# Mutating an antibody Fv against an Mrr domain protein

The target is a bacterial restriction endonuclease type IV Mrr domain-containing protein.

Target sequence: MGKAQRDKGARFEREIVNKLKDQLIPAERVPLSGACGGKFKDDIYAEIPSLKEEQWSFECKKRGDGFKQIYDWIDGSDGLFISADRKETLVVLSFNQFCRLARGKLNAGS

Starting Fv, with heavy (H:) and light (L:) chains each numbered sequentially: VH: QVQLVQSGAEVKKPGASVKVSCKAFGYAFTDYDMHWVRQAPGQGLEWVGWIDIGSGGTNYAQKFQGRVTMTRDTSISTAYMELSRLRSDDTAVYYCARDYGYFFAFNIWGQGTMVTVSS VL: DIQMTQSPSSVSASVGDRVTIACRASESDDYARNWYQQRPGKAPQLLIYALAFLDSGVPSRFSGSGSGTDFTLTINSLQPEDFATYYCQQLYGSQLTFGGGTKLEIK

All structures and changes in binding described here are computed predictions, not measurements.

## Variant 1: H:p.Asp33Asn and L:p.Tyr31Arg

The mutations modeled here are H:p.Asp33Asn and L:p.Tyr31Arg, and they appear to enhance binding. In CDR-H1, H:Asp33 forms a salt bridge with target Lys39, which the neutral asparagine replaces with a hydrogen bond. H:Asp99 also loses its bridge to that lysine, while H:Asp31 gains a backbone hydrogen bond to it.

In CDR-L1, L:Tyr31 rests against target Glu28 and Pro31. The arginine lies along target Arg29 and Pro31 and hydrogen-bonds to the backbone of Arg29 and Val30, which may offset the cost of bringing two positive charges together. Neither mutation can be credited alone. Both enter the template, the best design so far and the basis of the next variant.

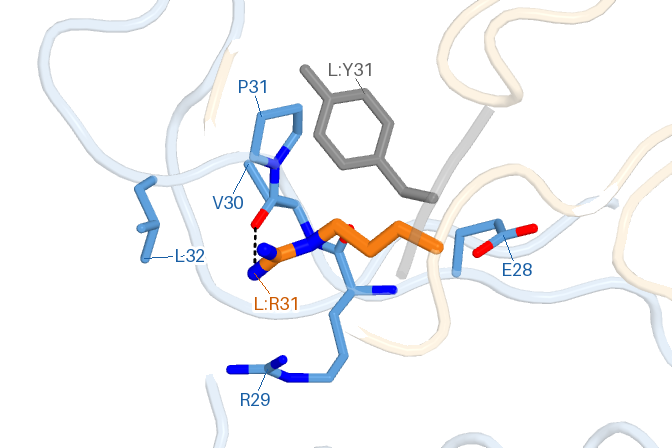
L:p.Tyr31Arg, with the old side chain in gray, the new one in orange and target residues Glu28 to Leu32 in blue. Throughout, dashed lines are the polar contacts of just the one model drawn; the discussion ignores those that don't recur across predictions.

## Variant 2: L:p.Arg31Leu and L:p.Ala52Gln

With L:p.Arg31Leu and L:p.Ala52Gln in place, the binder is predicted to outperform the template. L:Leu31 gives up the arginine's hydrogen bonds but still packs against target Arg29 and Pro31, plausibly benefiting from the removal of charge repulsion. In CDR-L2, L:Gln52 grazes target Lys21, where alanine has no stable contact, and L:Ala50 gains a backbone hydrogen bond to the same lysine. Both mutations are carried forward.

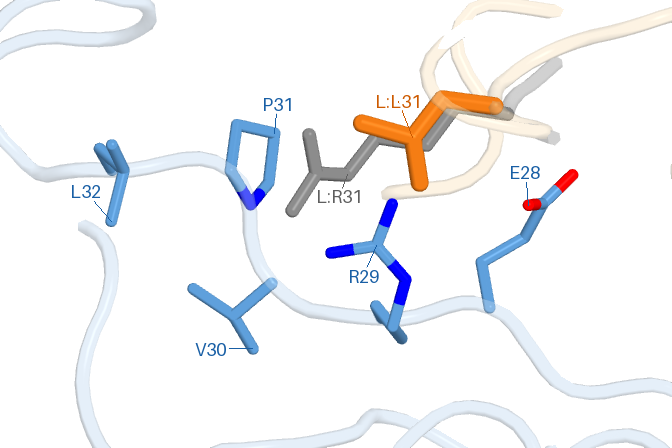
L:p.Arg31Leu beside target Arg29, Val30 and Pro31.

## Variant 3: L:p.Phe53Leu and L:p.Ser94Asp

With L:p.Phe53Leu and L:p.Ser94Asp, the modeled association seems to deteriorate sharply. In the template, L:Phe53 of CDR-L2 covers target Lys21, Leu24, Ile25 and Pro26, and L:Ser94 of CDR-L3 touches target Ala35. A leucine may be too small to replace the ring on this largely hydrophobic patch, but the variant cannot be placed reliably, and this comparison does not separate the mutations. The template stands.

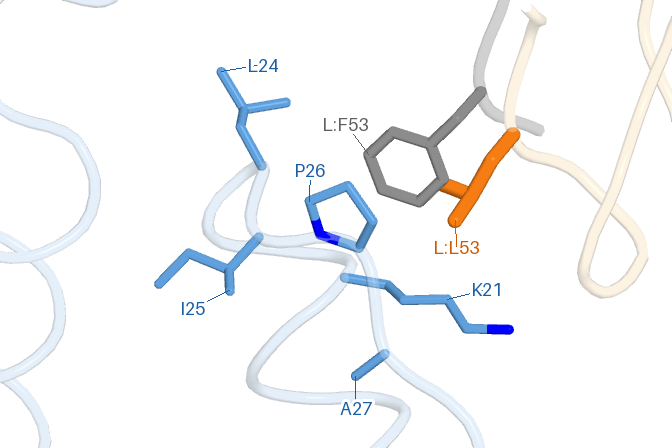
L:p.Phe53Leu with target Lys21, Leu24, Ile25 and Pro26.

## Variant 4: L:p.Leu31Tyr and L:p.Ala32Ser

The change is L:p.Leu31Tyr with L:p.Ala32Ser, and the predicted hold on the target is looser. L:Tyr31 keeps the leucine's partners, adds packing against target Val30 and hydrogen-bonds to the backbone of target Val30 and Leu32. L:Ser32 preserves the alanine's backbone hydrogen bond to target Glu28. Although H:Asp52 loses contact with target Lys39, the local interface looks richer, so the contacts do not readily explain the decline. The variant is set aside.

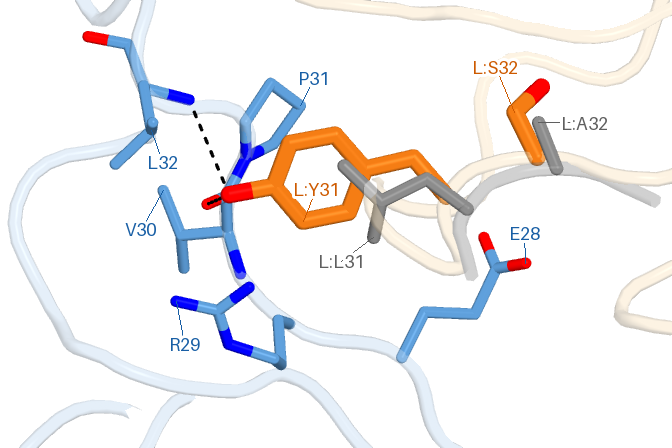
L:p.Leu31Tyr and L:p.Ala32Ser along target residues Glu28 to Leu32.

## Variant 5: H:p.Phe104Ile and L:p.Ala32Ser

Here H:p.Phe104Ile is modeled with L:p.Ala32Ser, and the pair appears to enhance binding. In CDR-H3, H:Phe104 contacts target Pro31, Cys36 and Phe40, whereas the smaller isoleucine keeps only Phe40. Around target Lys39, a salt bridge from H:Asp99 and a backbone hydrogen bond from H:Gly101 replace contacts from H:Asp31 and H:Asp52. Less bulk may let the loop settle differently.

L:Ser32 again keeps the backbone bond to target Glu28. Since it accompanies both a loss and a gain, its own contribution is uncertain. Both mutations join the template.

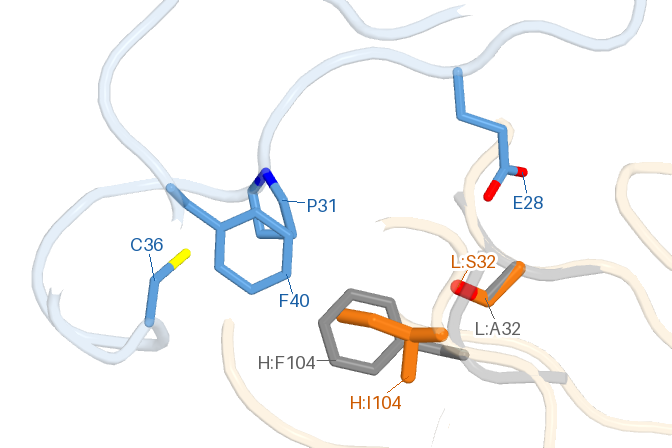
H:p.Phe104Ile and L:p.Ala32Ser with target Glu28, Pro31, Cys36 and Phe40.

## Variant 6: H:p.Tyr100Gln and H:p.Tyr102Glu

Carrying H:p.Tyr100Gln and H:p.Tyr102Glu, the binder is predicted to fall far short of the template. There, H:Tyr100 packs against and hydrogen-bonds to target Glu47, H:Tyr102 lies against target Phe40, Tyr45 and Gln55, and both make backbone hydrogen bonds to Gln55. No dependable structure emerges for the variant, but removing two aromatic rings probably strips CDR-H3 of much of its packing surface. Neither mutation is kept.

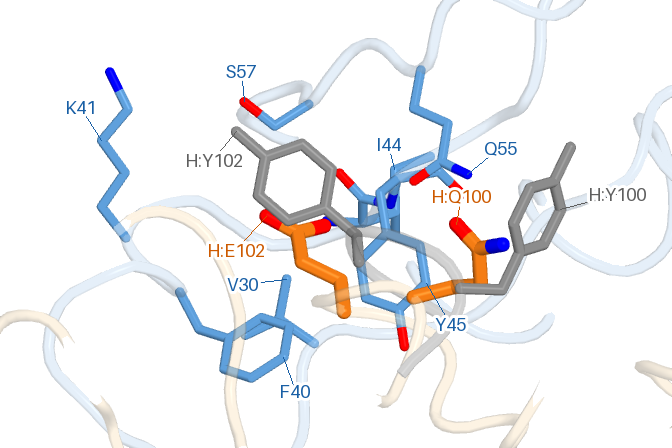
H:p.Tyr100Gln and H:p.Tyr102Glu laid onto the template's pose, near target Phe40, Tyr45 and Gln55.

## Variant 7: L:p.Ser94Asp

With L:p.Ser94Asp alone, the computed association seems to improve. The serine's contact with target Ala35 disappears, the aspartate finds no steady partner, and H:Asp99 loses its salt bridge to target Lys39. These contacts do not account for the gain. The result does clarify variant 3: because L:Asp94 helps here, albeit on a later template, L:p.Phe53Leu is the likelier cause of that decline. The aspartate is retained.

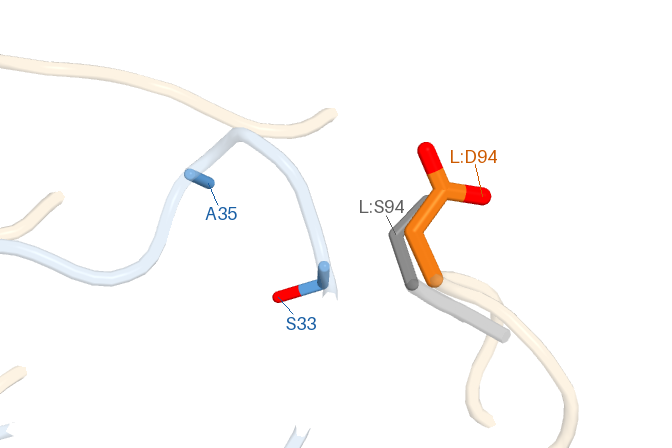
L:p.Ser94Asp near target Ser33 and Ala35.

## Variant 8: H:p.Tyr100Lys and L:p.Asp30Thr

The change is H:p.Tyr100Lys with L:p.Asp30Thr, and the predicted hold is much looser. A lysine might seem a natural partner for target Glu47, yet H:Lys100 loses both the tyrosine's packing and its hydrogen bond there, keeping only the backbone bond to target Gln55. In CDR-L1, threonine forfeits the salt bridge between L:Asp30 and target Arg14. Either loss could matter, and a new bridge from L:Asp29 to target Arg29 apparently does not compensate. The template is unchanged.

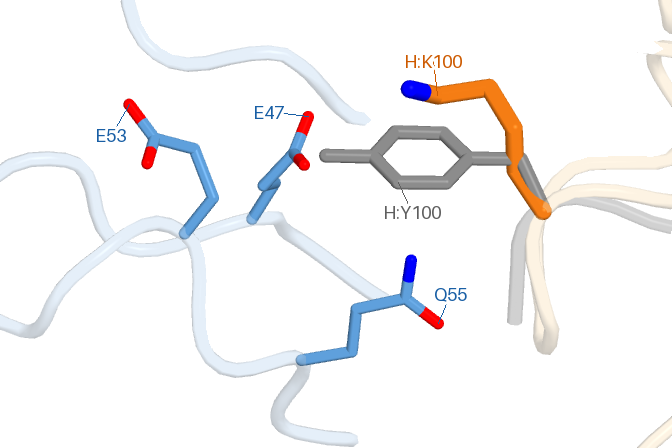
H:p.Tyr100Lys with target Glu47, Glu53 and Gln55.

## Variant 9: H:p.Tyr100Lys and L:p.Leu31Tyr

This time H:p.Tyr100Lys is modeled with L:p.Leu31Tyr, and the pair appears to impair binding severely. H:Lys100 again fails to engage target Glu47. L:Tyr31 adds target Pro31 to the leucine's contact with Arg29, while L:Asp29 loses a backbone hydrogen bond to target Arg14. The lysine is common to two large declines and is the stronger suspect, although L:Tyr31 also appears in the unfavorable variant 4. Both mutations are dropped.

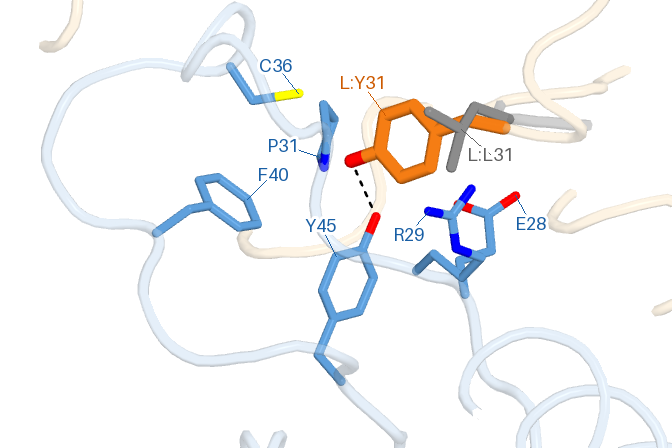
L:p.Leu31Tyr with target Glu28, Arg29 and Pro31.

## Variant 10: H:p.Asn59Pro and L:p.Asp29Asn

With H:p.Asn59Pro and L:p.Asp29Asn in place, the binder is expected to underperform the template. In CDR-H2, proline turns a marginal contact with target Ala35 into packing. In CDR-L1, L:Asp29 has a salt bridge with target Arg6 and backbone hydrogen bonds to target Arg14 and Arg29, of which asparagine keeps only the last. The negative charge thus seems useful among these arginines, despite nearby target Asp7, though the proline could carry its own cost. Neither is adopted.

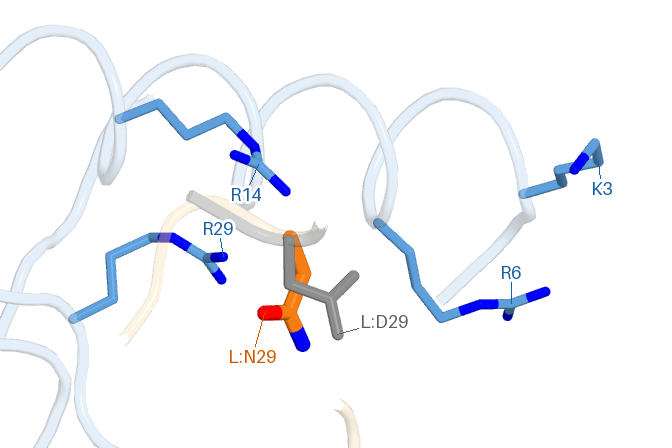
L:p.Asp29Asn among target Lys3, Arg6, Arg14 and Arg29.

## Variant 11: L:p.Asp29Asn and L:p.Gly93Ser

With L:p.Asp29Asn and L:p.Gly93Ser, the predicted association deteriorates greatly. L:Asn29 again lacks the bridge to target Arg6 and now only brushes target Arg14 and Arg29. In CDR-L3, serine loses the glycine's faint contact with Arg6. A second decline supports the value of L:Asp29, and its greater size might reflect a need for glycine's flexibility at L:93. The template stays.

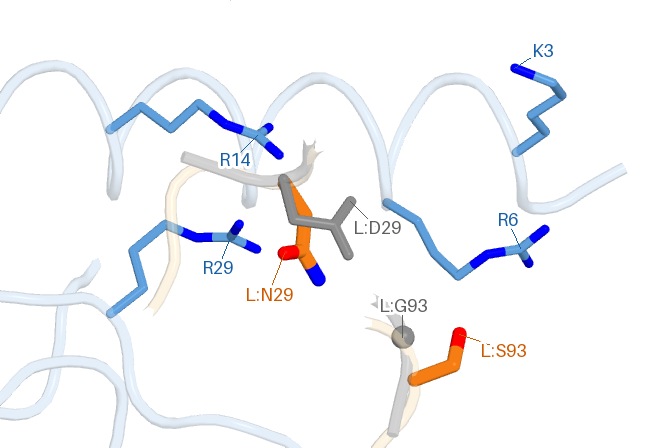
L:p.Asp29Asn and L:p.Gly93Ser with target Lys3, Arg6, Arg14 and Arg29.

## Variant 12: H:p.Trp50Tyr and H:p.Tyr100Gln

The change is H:p.Trp50Tyr with H:p.Tyr100Gln, and the computed hold is far looser. H:Trp50 in CDR-H2 spans target Ala35 and Cys36, whereas the smaller tyrosine scarcely reaches Cys36. H:Gln100, like lysine, keeps the backbone bond to target Gln55 but loses target Glu47, and H:Phe103 no longer packs against Gln55. The backbone bond alone appears insufficient at H:100, although the lost tryptophan may contribute. The pair is rejected.

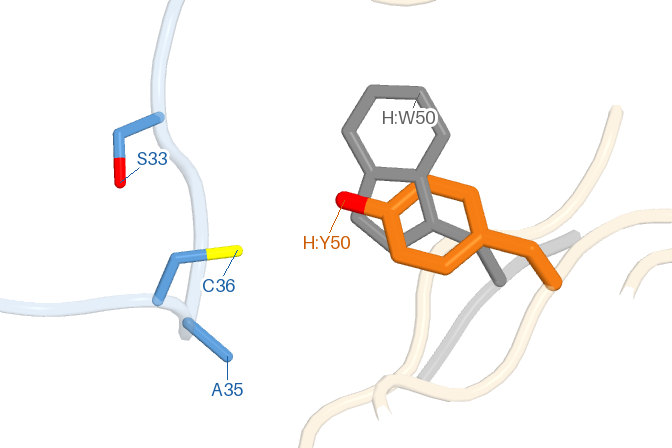
H:p.Trp50Tyr beside target Ser33, Ala35 and Cys36.

## Variant 13: L:p.Tyr49Asp and L:p.Leu51Val

The mutations modeled are L:p.Tyr49Asp and L:p.Leu51Val, and they appear to impair binding greatly. In the template, the framework residue L:Tyr49 rests on target Pro26 and hydrogen-bonds to target Glu47, while L:Leu51 of CDR-L2 only skims target Lys21. The variant's binding geometry is unresolved, but aspartate would plausibly remove the packing and set a negative charge near Glu47. Neither mutation goes forward.

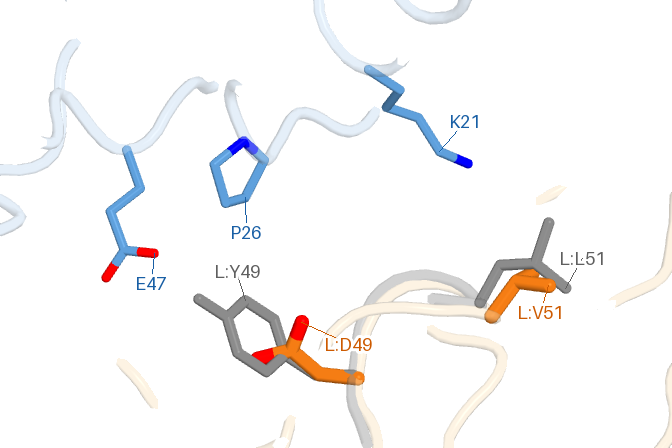
L:p.Tyr49Asp and L:p.Leu51Val with target Lys21, Pro26 and Glu47.

## Variant 14: L:p.Ser32Arg and L:p.Leu51Lys

With L:p.Ser32Arg and L:p.Leu51Lys in place, the binder is predicted to underperform the template by a wide margin. The small L:Ser32 sits close enough to target Glu28 for a backbone hydrogen bond, so arginine may crowd the site. L:Lys51 would add positive charge near target Lys21, which already faces L:Arg33. Both explanations are tentative, since the variant yields no trustworthy pose. The template is retained.

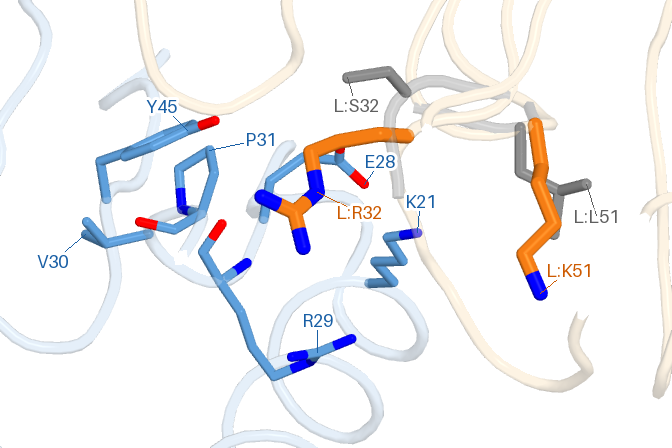
L:p.Ser32Arg and L:p.Leu51Lys laid onto the template's pose, near target Lys21, Glu28 and Arg29.

## Variant 15: H:p.Tyr32Asp and H:p.Tyr102His

With H:p.Tyr32Asp and H:p.Tyr102His, the modeled association seems to deteriorate. At H:32 in CDR-H1, either residue makes only glancing contact with target Lys39. H:His102 keeps packing with target Tyr45 and the backbone bond to target Gln55, but loses the tyrosine's packing against Lys39, Phe40 and Gln55 and its backbone bond to Tyr45. The smaller ring is the likelier cause, and the restored salt bridge from H:Asp99 to target Lys39 seems not to offset it. The variant is discarded.

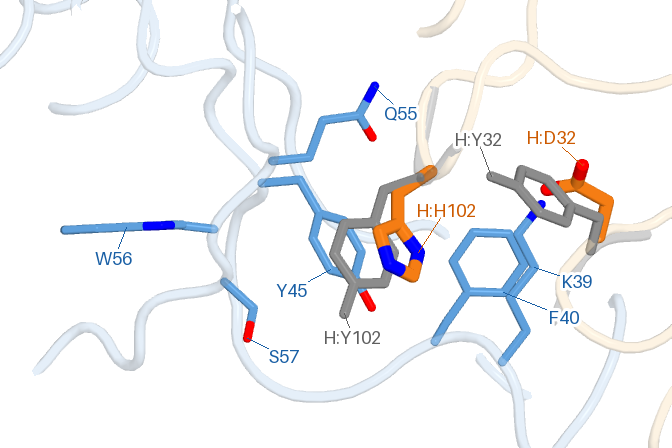
H:p.Tyr32Asp and H:p.Tyr102His with target Lys39, Phe40, Tyr45 and Gln55.

## The resulting design

The best design is variant 7, which is predicted to bind far better than the starting Fv, with moderate confidence in its modeled interface. Relative to the start it carries H:p.Asp33Asn, H:p.Phe104Ile, L:p.Tyr31Leu, L:p.Ala32Ser, L:p.Ala52Gln and L:p.Ser94Asp.

Final sequence: VH: QVQLVQSGAEVKKPGASVKVSCKAFGYAFTDYNMHWVRQAPGQGLEWVGWIDIGSGGTNYAQKFQGRVTMTRDTSISTAYMELSRLRSDDTAVYYCARDYGYFIAFNIWGQGTMVTVSS VL: DIQMTQSPSSVSASVGDRVTIACRASESDDLSRNWYQQRPGKAPQLLIYALQFLDSGVPSRFSGSGSGTDFTLTINSLQPEDFATYYCQQLYGDQLTFGGGTKLEIK

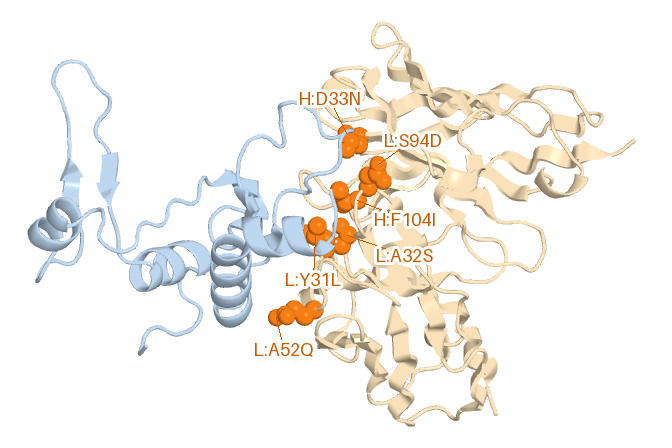
The final complex, with the target in pale blue, the binder in pale orange and side chains that differ from the start as orange spheres.

## What this target wants from a binder

The predictions favor an interface carried by aromatic side chains. H:Tyr100 and L:Tyr49 hydrogen-bond to target Glu47, H:Tyr102 covers target Phe40 and Tyr45, and H:Phe103, never mutated here, packs broadly across the target's strands. L:Phe53 covers target Leu24 to Pro26, and H:Trp50 spans target Ala35 and Cys36.

Around this core, they favor aspartates at L:29 and L:30, facing target Arg6 and Arg14, and aliphatic residues at L:31 and H:104, with a small residue at L:32. Aspartate is also favored at L:94, though it has no stable contact.

They disfavor replacing the core rings with smaller or charged side chains, neutralizing the CDR-L1 aspartates, and adding long basic residues near target Lys21 and Glu28. Only L:p.Ser94Asp is tested alone, so the other preferences are inferences from paired mutations and modeled contacts.